Client: The target is Cupin, a protein from Bacillota bacterium, and the binder is an antibody Fv.
Target sequence: MKKFPEFIRNEKNRVPDAPEGMEGFVFDGADGSQVVLWENSSGGSVGLHSHDYWEYCYVLDGVYEGIVDGKPVTLGPGDECVIPPGVPHEGKHSANYRALDIFGGQRVKR
Starting heavy and light chains: VH: EVKLLESGPGLVQPSQTLSLTCTVSGFSLEPYPVSWVRQPPGKGLEWIAAIYTTGEKEYNSALKSRLSINRDTSKSQVFLKMNSLQTEDTAIYFCTRYSGEGYSVYWGPGTMVTVSS VL: DIQMTQSPPSLSASLGDKVTITCQASQDIKIFLAWYQQKPGKAPRQLIRYPDEQILGTPSRFSGSGSGRDFSFSISNVASEDIASYYCLQEGEPYTFGAGTKLEIK

In silico complex, binder last:
Amino acid sequence: MKKFPEFIRNEKNRVPDAPEGMEGFVFDGADGSQVVLWENSSGGSVGLHSHDYWEYCYVLDGVYEGIVDGKPVTLGPGDECVIPPGVPHEGKHSANYRALDIFGGQRVKR
Amino acid sequence: EVKLLESGPGLVQPSQTLSLTCTVSGFSLEPYPVSWVRQPPGKGLEWIAAIYTTGEKEYNSALKSRLSINRDTSKSQVFLKMNSLQTEDTAIYFCTRYSGEGYSVYWGPGTMVTVSS
Amino acid sequence: DIQMTQSPPSLSASLGDKVTITCQASQDIKIFLAWYQQKPGKAPRQLIRYPDEQILGTPSRFSGSGSGRDFSFSISNVASEDIASYYCLQEGEPYTFGAGTKLEIK
């Protein structure tokens, strides 16, 4: 599995309490946004949820298969997805999954 | 508990326009996707239209030219209109909605629409 | 629209039997398929999603499998309360149902 460069994998930026097999590194924007870079060694799922800010997802490795607003979405390397505020979404990610998530709000509390 | 209830005219004549309302009640402040599904007597289920959280709409391709779906989120209602009714449009019409939990889908009890002169 | 070919159109089973229903999609739909049960005179209810994931409250004797274009749904240990019609649904744009399978107990 590819890993992000060491300067990204800084321990003080690690997402706390991530599910087993998932690692994330969070970076706060001056505008209150967040970027999270995910390294997920095992396959997993994210249950149906929504939030009051935008989300942008860009897949680097692996596959995401999910339902966004009741519609199927499949993302492989180089694919992107934009999720508006309030839109319900859920899905599964493959093993060896790396992705970039950008949130228009504070997804990770630290 | 979220509940769905369809309401409609019951009996309509050919060439008229069908107007159906799906009323959503219960604990949910967020608009979730709502779909309409119909079932002619003794036949299978046919998905016909949806309106998504974003307001985007989708229609069964064979029926698209006759269909319109809209909503009023302040009243928790979704509306379906179908123009140029024919006897083949006789069916039970259901509305369905995503649950937020367990991937469940809520269904209304359906409303019978009979198209007859 | 994606066409779903569901087989068989009807089944007759004895109590305790295992029965299997299949759906074939006209194109690759990956994992985006669900199975519904409709008892006579009732609204449908979802039993299985992501072809093999049971909805909360679905009895364990109901199972599903498949991906891509070929999908199966099975009932092990058929009970009298399983008398219903069963439908596959592909969750694409737009959604489309299979024609249904009517299960009867002999």
């Amino acid at each position: 599995m590819k890993k992000f460069p060491e300067f990204i994998r800084n321990e003080k930026n690690r997402v706390p309490d991530a599910p087993e097999g998932m690692e994330g590194f969070v970076f706060d924007g001056a505008d209150g946004s967040q970027v999270v870079l995910w390294e997920n060694s095992s396959g997993g799922s994210v249950g149906l949820h929504s939030h009051d800010y935008w989300e942008y997802c860009y897949v680097l490795d692996g596959v995401y298969e999910g339902i966004v607003d009741g519609k199927p979405v499949t993302l492989g390397p180089g694919d992107e997805c934009v999720i508006p505020p309030g839109v319900p979404h859920e899905g599964k990610h493959s093993a060896n999954y790396r992705a970039l998530d950008i949130f228009g709000g504070q997804r990770v509390k630290r | 508990e979220v509940k769905l209830l369809e309401s409609g005219p019951g009996l309509v004549q050919p060439s008229q326009t069908l107007s159906l309302t799906c009323t959503v009640s219960g604990f949910s402040l967020e608009p979730y996707p709502v779909s309409w599904v119909r079932q002619p007597p003794g036949k299978g289920l046919e998905w016909i239209a949806a309106i998504y959280t974003t307001g985007e709409k989708e229609y069964n391709s064979a029926l698209k030219s006759r269909l319109s779906i809209n909503r009023d989120t302040s009243k928790s209602q979704v509306f379906l209109k179908m123009n140029s009714l024919q006897t083949e449009d006789t069916a039970i019409y259901f509305c369905t909605r995503y649950s937020g939990e367990g991937y469940s889908v809520y269904w209304g009890p359906g409303t019978m629409v009979t198209v007859s002169s | 629209d994606i066409q779903m070919t569901q087989s068989p159109p009807s089944l007759s089973a004895s109590l305790g039997d295992k029965v299997t229903i299949t759906c074939q999609a006209s194109q690759d739909i990956k994992i985006f398929l669900a199975w519904y049960q409709q008892k006579p005179g009732k609204a449908p209810r979802q039993l299985i999603r992501y072809p093999d994931e049971q909805i909360l409250g679905t009895p364990s004797r109901f199972s599903g499998s498949g991906s891509g274009r070929d999908f199966s749904f099975s009932i092990s240990n058929v009970a009298s309360e399983d008398i219903a019609s069963y439908y596959c649904l592909q969750e694409g744009e737009p959604y489309t149902f299979g024609a249904g399978t009517k299960l009867e107990i002999k």
Every statement about binding here is read from predicted structures, and nothing has been measured. H: and L: mark the binder's heavy and light chains, each numbered straight through from its first residue. The starting design is the first template. What happens with H:Pro33 to Gly and H:Tyr52 to Phe together?

Consultant: H:Pro33, in CDR-H1, packs against the target's Asp69. H:Tyr52, in CDR-H2, lies against Asp69 and Lys71. The pair is predicted to be strongly deleterious, so the template stays. The mutant complex has no reliable modelled placement, so its new contacts can't be read. Gly removes the side chain that met Asp69, and Phe drops Tyr's polar hydroxyl beside two charged residues. Either could plausibly contribute, and the design doesn't separate them.

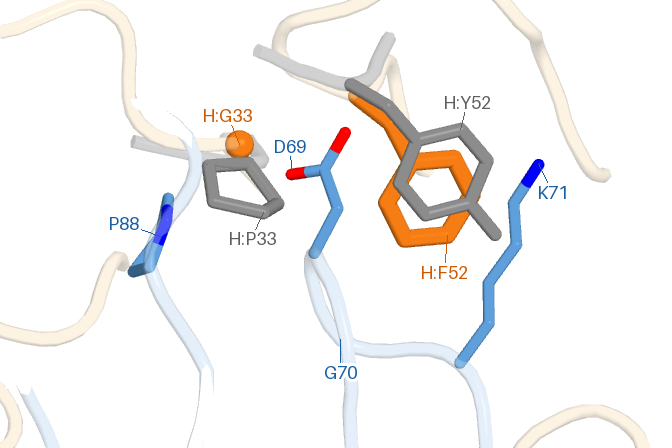
Close-up of H:Tyr52 to Phe and H:Pro33 to Gly near the target's Asp69, Gly70, Lys71 and Pro88, with old side chains gray, new ones orange and target residues blue. Only one of the repeated predictions is pictured each time, with dashes for its possible hydrogen bonds; some don't hold up in repeat predictions, and the text doesn't count them.

Client: From the same template, H:Tyr98 to Arg with H:Ser99 to Gly?

Consultant: Both sit in CDR-H3. H:Tyr98 packs on the target's Ile67 and Gly70, while H:Ser99 only grazes Leu48. By the score this design is far inferior, and the template is kept. The predicted pose is again too uncertain to show what Arg98 does. A likely factor is that a charged side chain suits the greasy surface of Ile67 less well than an aromatic ring, though the Ser99 mutation came along too.

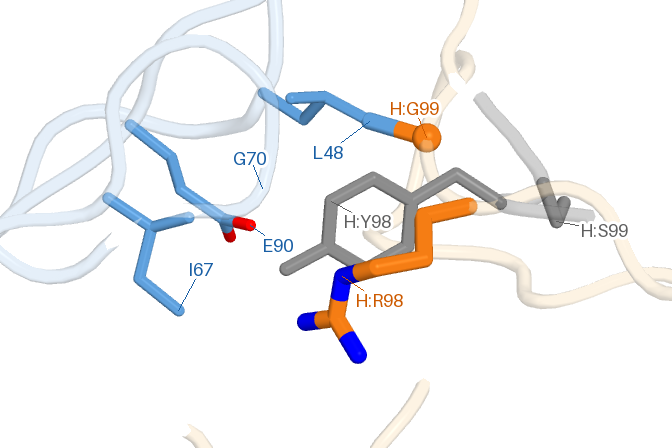
Close-up of H:Tyr98 to Arg and H:Ser99 to Gly near the target's Leu48, Ile67, Gly70 and Glu90.

Client: Now a small one on the light chain: L:Ile31 to Val.

Consultant: L:Ile31 is in CDR-L1 and packs on the target's Glu65. Predicted binding is essentially unchanged, and the template stays as it was. Val31 keeps the same contact. The two side chains are both branched and nonpolar, differing by one carbon, which probably explains the neutral result.

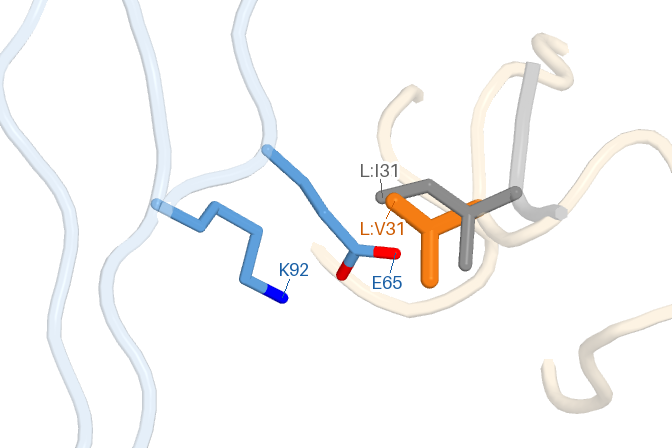
Close-up of L:Ile31 to Val near the target's Glu65 and Lys92.

Client: And H:Thr53 to Ile with H:Glu56 to Asp?

Consultant: These are CDR-H2 positions. H:Thr53 makes two hydrogen bonds to the target's Asp69, one through its backbone, and also packs on Asp69 and Pro88. H:Glu56 forms a salt bridge with Lys71. The predicted effect is negative, so neither mutation is carried forward. No dependable contacts can be given for the mutant. Ile can't offer the side-chain hydrogen bond that Thr can, and Asp, though still negative, is shorter than Glu. Which matters more is left open.

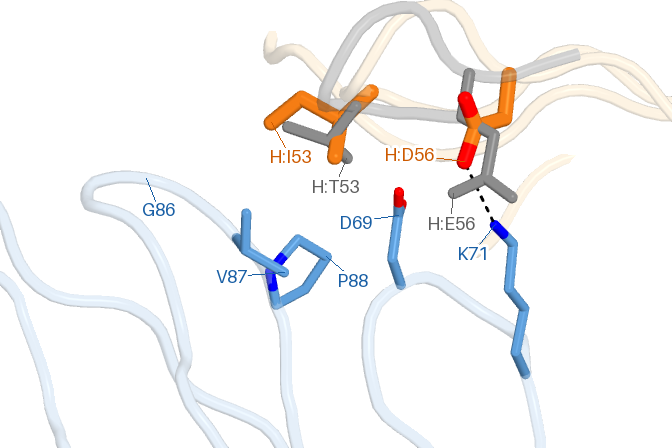
Close-up of H:Thr53 to Ile and H:Glu56 to Asp near the target's Asp69, Lys71, Gly86, Val87 and Pro88.

Client: What about H:Glu30 to Thr combined with L:Tyr95 to Met?

Consultant: H:Glu30, in CDR-H1, hydrogen-bonds to the target's Ser50. L:Tyr95, in CDR-L3, uses its side chain to hydrogen-bond to the backbone of Gly70. This design is superior by the score, and both mutations enter the template. Yet Thr30 has no lasting contact with the target, and Met95 makes only slight contact with Gly70. Two hydrogen bonds disappear, so the listed contacts don't explain the gain, and it can't be assigned to either mutation.

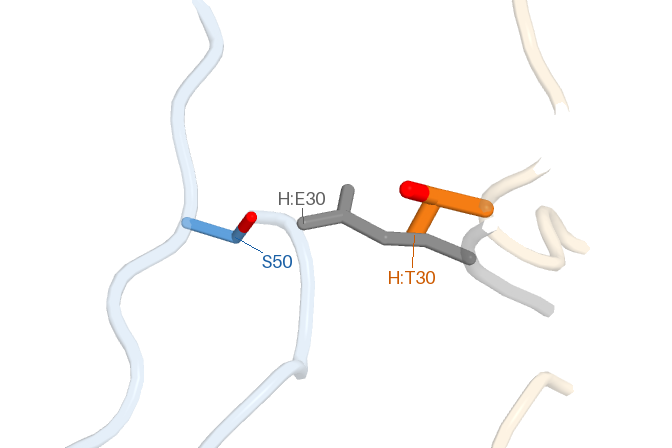
Close-up of H:Glu30 to Thr near the target's Ser50.

Client: On that new template, H:Glu56 to Asp with H:Tyr98 to Leu?

Consultant: H:Glu56 still pairs with the target's Lys71. H:Tyr98 now packs on Leu48 and Ile67 and hydrogen-bonds to Glu90. The combination is expected to hurt badly, and the template is unchanged. Its modelled pose can't be trusted in detail. Leu could still offer a nonpolar surface, but it has neither an aromatic ring nor a hydroxyl for Glu90, which may be part of the cost. The shortened acid at 56 may add to it.

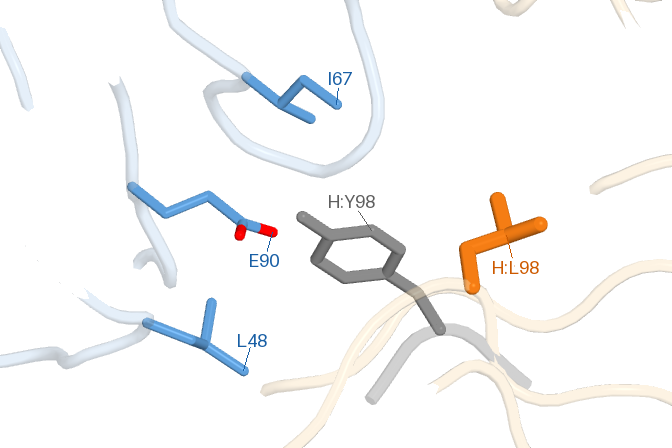
Close-up of H:Tyr98 to Leu near the target's Leu48, Ile67 and Glu90.

Client: Back to the light chain, with L:Phe32 to Met and L:Gly92 to Leu.

Consultant: L:Phe32, in CDR-L1, packs on four target residues: Glu65, Gly66, Ile67 and Pro72. L:Gly92, in CDR-L3, has only a faint contact with Pro72. Predicted binding is sharply reduced, and the template holds. No confident arrangement of the mutant emerges. Met is nonpolar but lacks Phe's flat ring, which could weaken that broad packing. Leu92 also puts a bulky side chain where there was none, so the blame is shared.

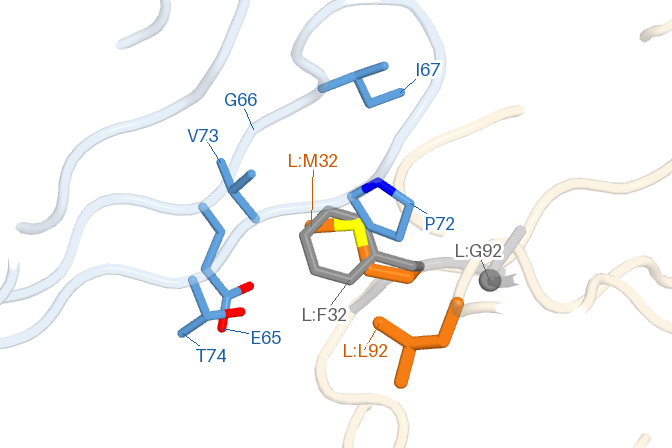
Close-up of L:Phe32 to Met and L:Gly92 to Leu near the target's Glu65, Gly66, Ile67, Pro72, Val73 and Thr74.

Client: H:Tyr52 to Ile, on its own?

Consultant: In the template, H:Tyr52 packs on the target's Asp69 and Lys71. The single mutation is predicted to be strongly deleterious, so Tyr stays. Ile52 still touches Asp69 but loses Lys71. Nearby, H:Tyr32 gives up its packing on Leu48 and H:Thr53 its packing on Asp69, while L:Tyr50 gains packing on Glu90. The probable reason is that Ile has no aromatic ring to lay against Lys71.

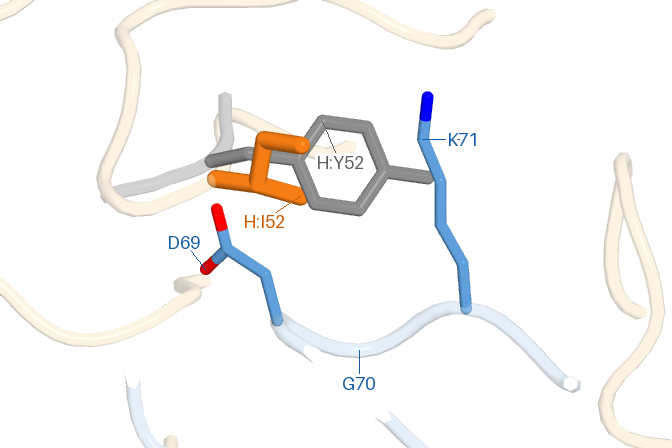
Close-up of H:Tyr52 to Ile near the target's Asp69, Gly70 and Lys71.

Client: H:Tyr98 to Lys with H:Ser99 to Ile?

Consultant: H:Tyr98 is the residue that packs on the target's Leu48 and Ile67 and hydrogen-bonds to Glu90; H:Ser99 just brushes Leu48. The design is inferior by the score and isn't adopted. Lys98 keeps only a light touch on Gly70, and Ile99 does no more than Ser did. H:Tyr103 and L:Tyr50 pick up packing on Leu48 and Glu90 respectively, but H:Tyr32 lets go of Leu48. Lys has the right charge for Glu90, yet no contact between them appears. Losing the aromatic packing is the likelier problem.

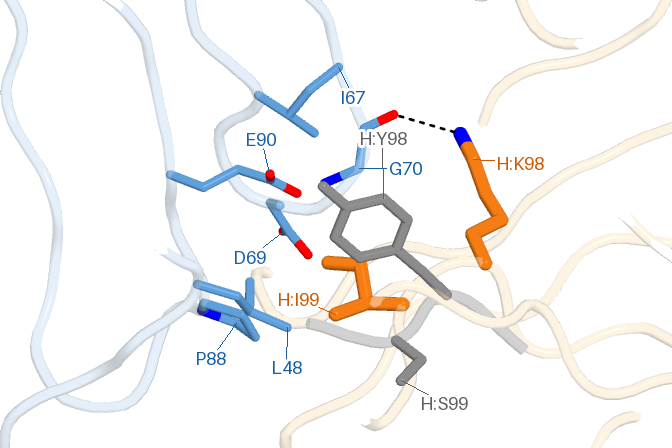
Close-up of H:Tyr98 to Lys and H:Ser99 to Ile near the target's Leu48, Ile67, Asp69, Gly70, Pro88 and Glu90.

Client: What if L:Arg49 becomes Gly?

Consultant: L:Arg49 is a framework residue that forms a salt bridge with the target's Glu90. The mutation is predicted to be deleterious, and Arg is retained. Gly49 has no stable contact with the target. Some neighbors adjust: L:Tyr50 packs on Glu90, the backbone of H:Thr54 hydrogen-bonds to Asp69, and H:Thr53 shifts its packing from Asp69 to Val87. H:Tyr32 also loses Leu48. Since this is a single change, the lost charge pairing is a reasonable explanation.

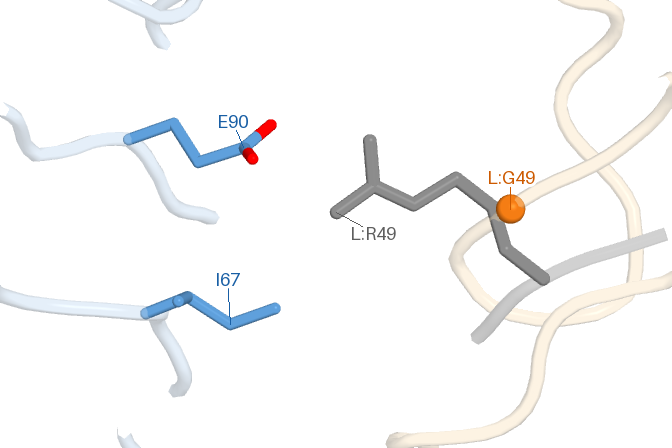
Close-up of L:Arg49 to Gly near the target's Ile67 and Glu90.

Client: H:Tyr98 to Ile together with L:Ile31 to Val?

Consultant: The template's H:Tyr98 has its contacts with the target's Leu48, Ile67 and Glu90, and L:Ile31 packs on Glu65. The predicted effect is strongly negative, leaving the template in place. The mutant's contacts can't be read with confidence. L:Ile31 to Val was neutral alone on the earlier template, so suspicion falls on Ile98, which lacks Tyr's ring and hydroxyl. That remains an inference, because the background differs.

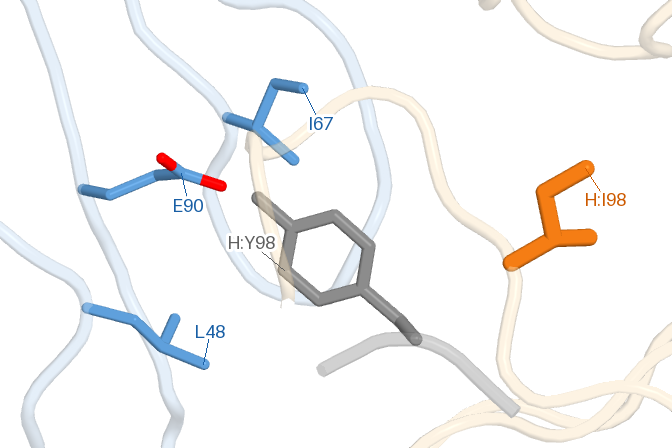
Close-up of H:Tyr98 to Ile, laid onto the earlier design's pose, near the target's Leu48, Ile67 and Glu90.

Client: L:Ile31 to Phe with L:Arg49 to Gly?

Consultant: Here L:Ile31 packs on the target's Glu65, and L:Arg49 is paired with Glu90. The design is far inferior by the score, and neither mutation is kept. Its pose is unresolved. Arg49 to Gly alone was also harmful on this template, but less so, which suggests that Phe31 adds a penalty, perhaps through its greater bulk.

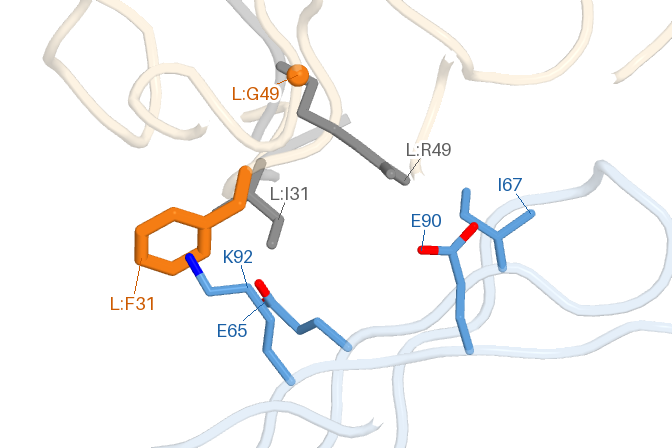
Close-up of L:Ile31 to Phe and L:Arg49 to Gly near the target's Glu65, Ile67, Glu90 and Lys92.

Client: And L:Lys30 to Arg?

Consultant: L:Lys30, in CDR-L1, packs on the target's Thr74. The mutation is expected to help, and Arg30 joins the template. It keeps the Thr74 packing and adds a salt bridge with Glu65, even though H:Tyr32 and H:Tyr98 both lose packing on Leu48. The new charge pairing probably accounts for the gain.

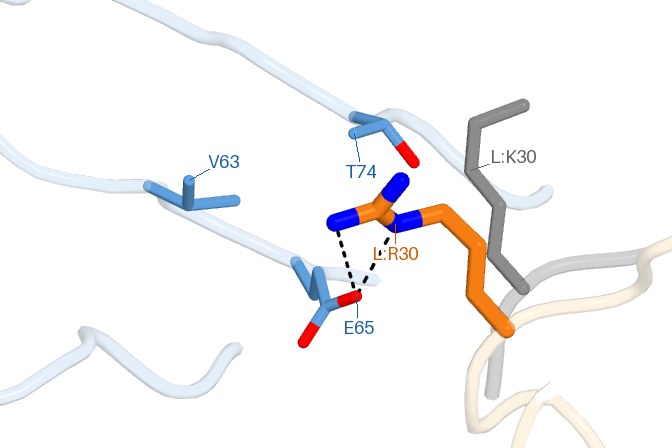
Close-up of L:Lys30 to Arg near the target's Val63, Glu65 and Thr74.

Client: With Arg30 in place, L:Glu91 to Leu and L:Glu93 to Pro?

Consultant: Both are in CDR-L3. L:Glu91 makes only marginal contact with the target's Ile67, Gly70 and Pro72, and L:Glu93 packs on Lys71. Predicted binding is improved, and the pair becomes part of the template. Leu91 now packs on Pro72, and Pro93 still packs on Lys71. On the heavy chain, H:Thr54 gains a backbone hydrogen bond to Asp69, H:Tyr98 packs on Leu48 and H:Tyr103 on Ile67. A nonpolar side chain against Pro72 is a sensible partial reason, but the two mutations aren't separated.

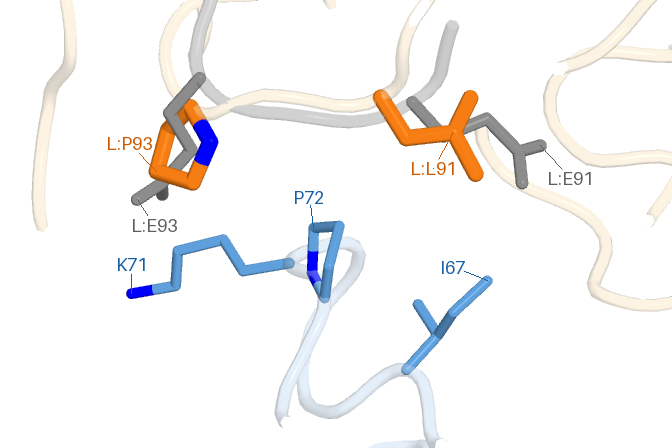
Close-up of L:Glu91 to Leu and L:Glu93 to Pro near the target's Ile67, Lys71 and Pro72.

Client: H:Glu101 to Ser, then?

Consultant: H:Glu101 is in CDR-H3 and has no steady contact with the target. Even so, the mutation is predicted to be deleterious, and Glu stays. Ser101 makes no steady contact either. The one listed difference is that H:Tyr32 loses its packing on Pro88. How position 101 would cause that isn't evident from the contacts.

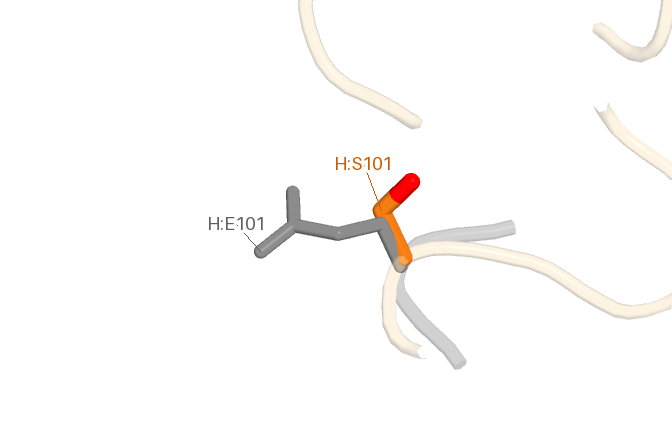
Close-up of H:Glu101 to Ser, with no target residue close enough to be drawn.

Client: And the same H:Glu101 to Ser with H:Tyr32 to Phe added?

Consultant: H:Tyr32, in CDR-H1, packs on the target's Pro88, and H:Glu101 again touches nothing steadily. This design, too, is inferior by the score, so the template stands. Phe32 does pack on Pro88, so keeping that contact isn't enough to rescue the design. The result is consistent with a cost from losing Glu101, but the contacts don't explain it, and Phe32 was never tried alone.

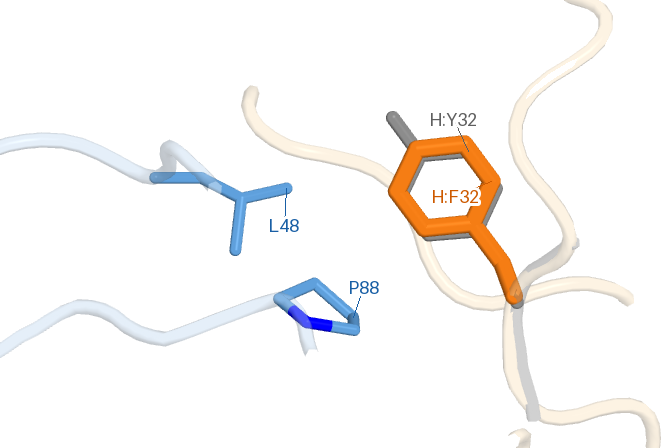
Close-up of H:Tyr32 to Phe near the target's Leu48 and Pro88.

Client: Which design is the overall best, then?

Consultant: It is the template carrying H:Glu30 to Thr, L:Tyr95 to Met, L:Lys30 to Arg, L:Glu91 to Leu and L:Glu93 to Pro. It is predicted to be far superior to the starting design.
Final heavy and light chains: VH: EVKLLESGPGLVQPSQTLSLTCTVSGFSLTPYPVSWVRQPPGKGLEWIAAIYTTGEKEYNSALKSRLSINRDTSKSQVFLKMNSLQTEDTAIYFCTRYSGEGYSVYWGPGTMVTVSS VL: DIQMTQSPPSLSASLGDKVTITCQASQDIRIFLAWYQQKPGKAPRQLIRYPDEQILGTPSRFSGSGSGRDFSFSISNVASEDIASYYCLQLGPPMTFGAGTKLEIK

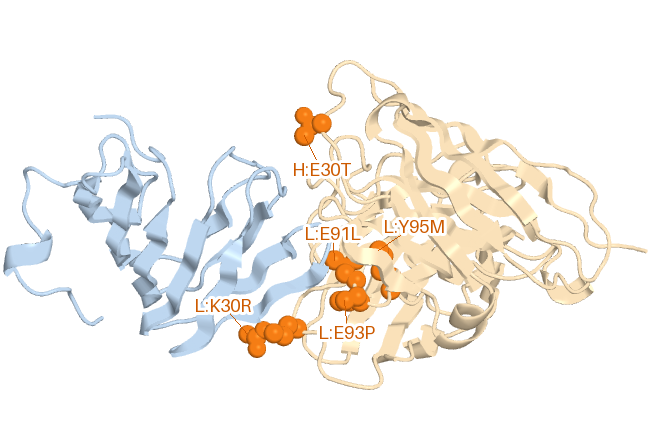
The whole final complex, with the target pale blue, the binder pale orange and the side chains that differ from the start shown as orange spheres.

Client: What does this target want from a binder?

Consultant: The predictions favor aromatic side chains at the center. H:Tyr98 packs on the target's Leu48, Ile67, Gly70 and Pro88 and hydrogen-bonds to Glu90; Arg, Leu, Lys and Ile all score worse there, though always with a second mutation. H:Tyr52 belongs against Asp69 and Lys71, where Ile alone is clearly costly. L:Phe32 covers Glu65, Gly66, Ile67 and Pro72, and its only replacement, Met, failed alongside another change.

Around that center, charges should be matched. L:Arg49 pairs with Glu90, L:Arg30 with Glu65, L:Glu53 with Lys92 and H:Glu56 with Lys71. Removing Arg49 is predicted to hurt; shortening Glu56 is suspect but untested alone. At the target's Asp69, H:Thr53 supplies hydrogen bonds worth keeping. L:31 tolerates Ile or Val, while Phe looks risky. Near Pro72 and Lys71, Leu91 and Pro93 are favored as a pair.

What to avoid is trading the central aromatics for aliphatic or charged side chains, or breaking a charge pair. Contacts aren't the whole story, though: H:Glu101 seems worth keeping without touching the target, and the gain from Thr30 with Met95 came despite lost hydrogen bonds.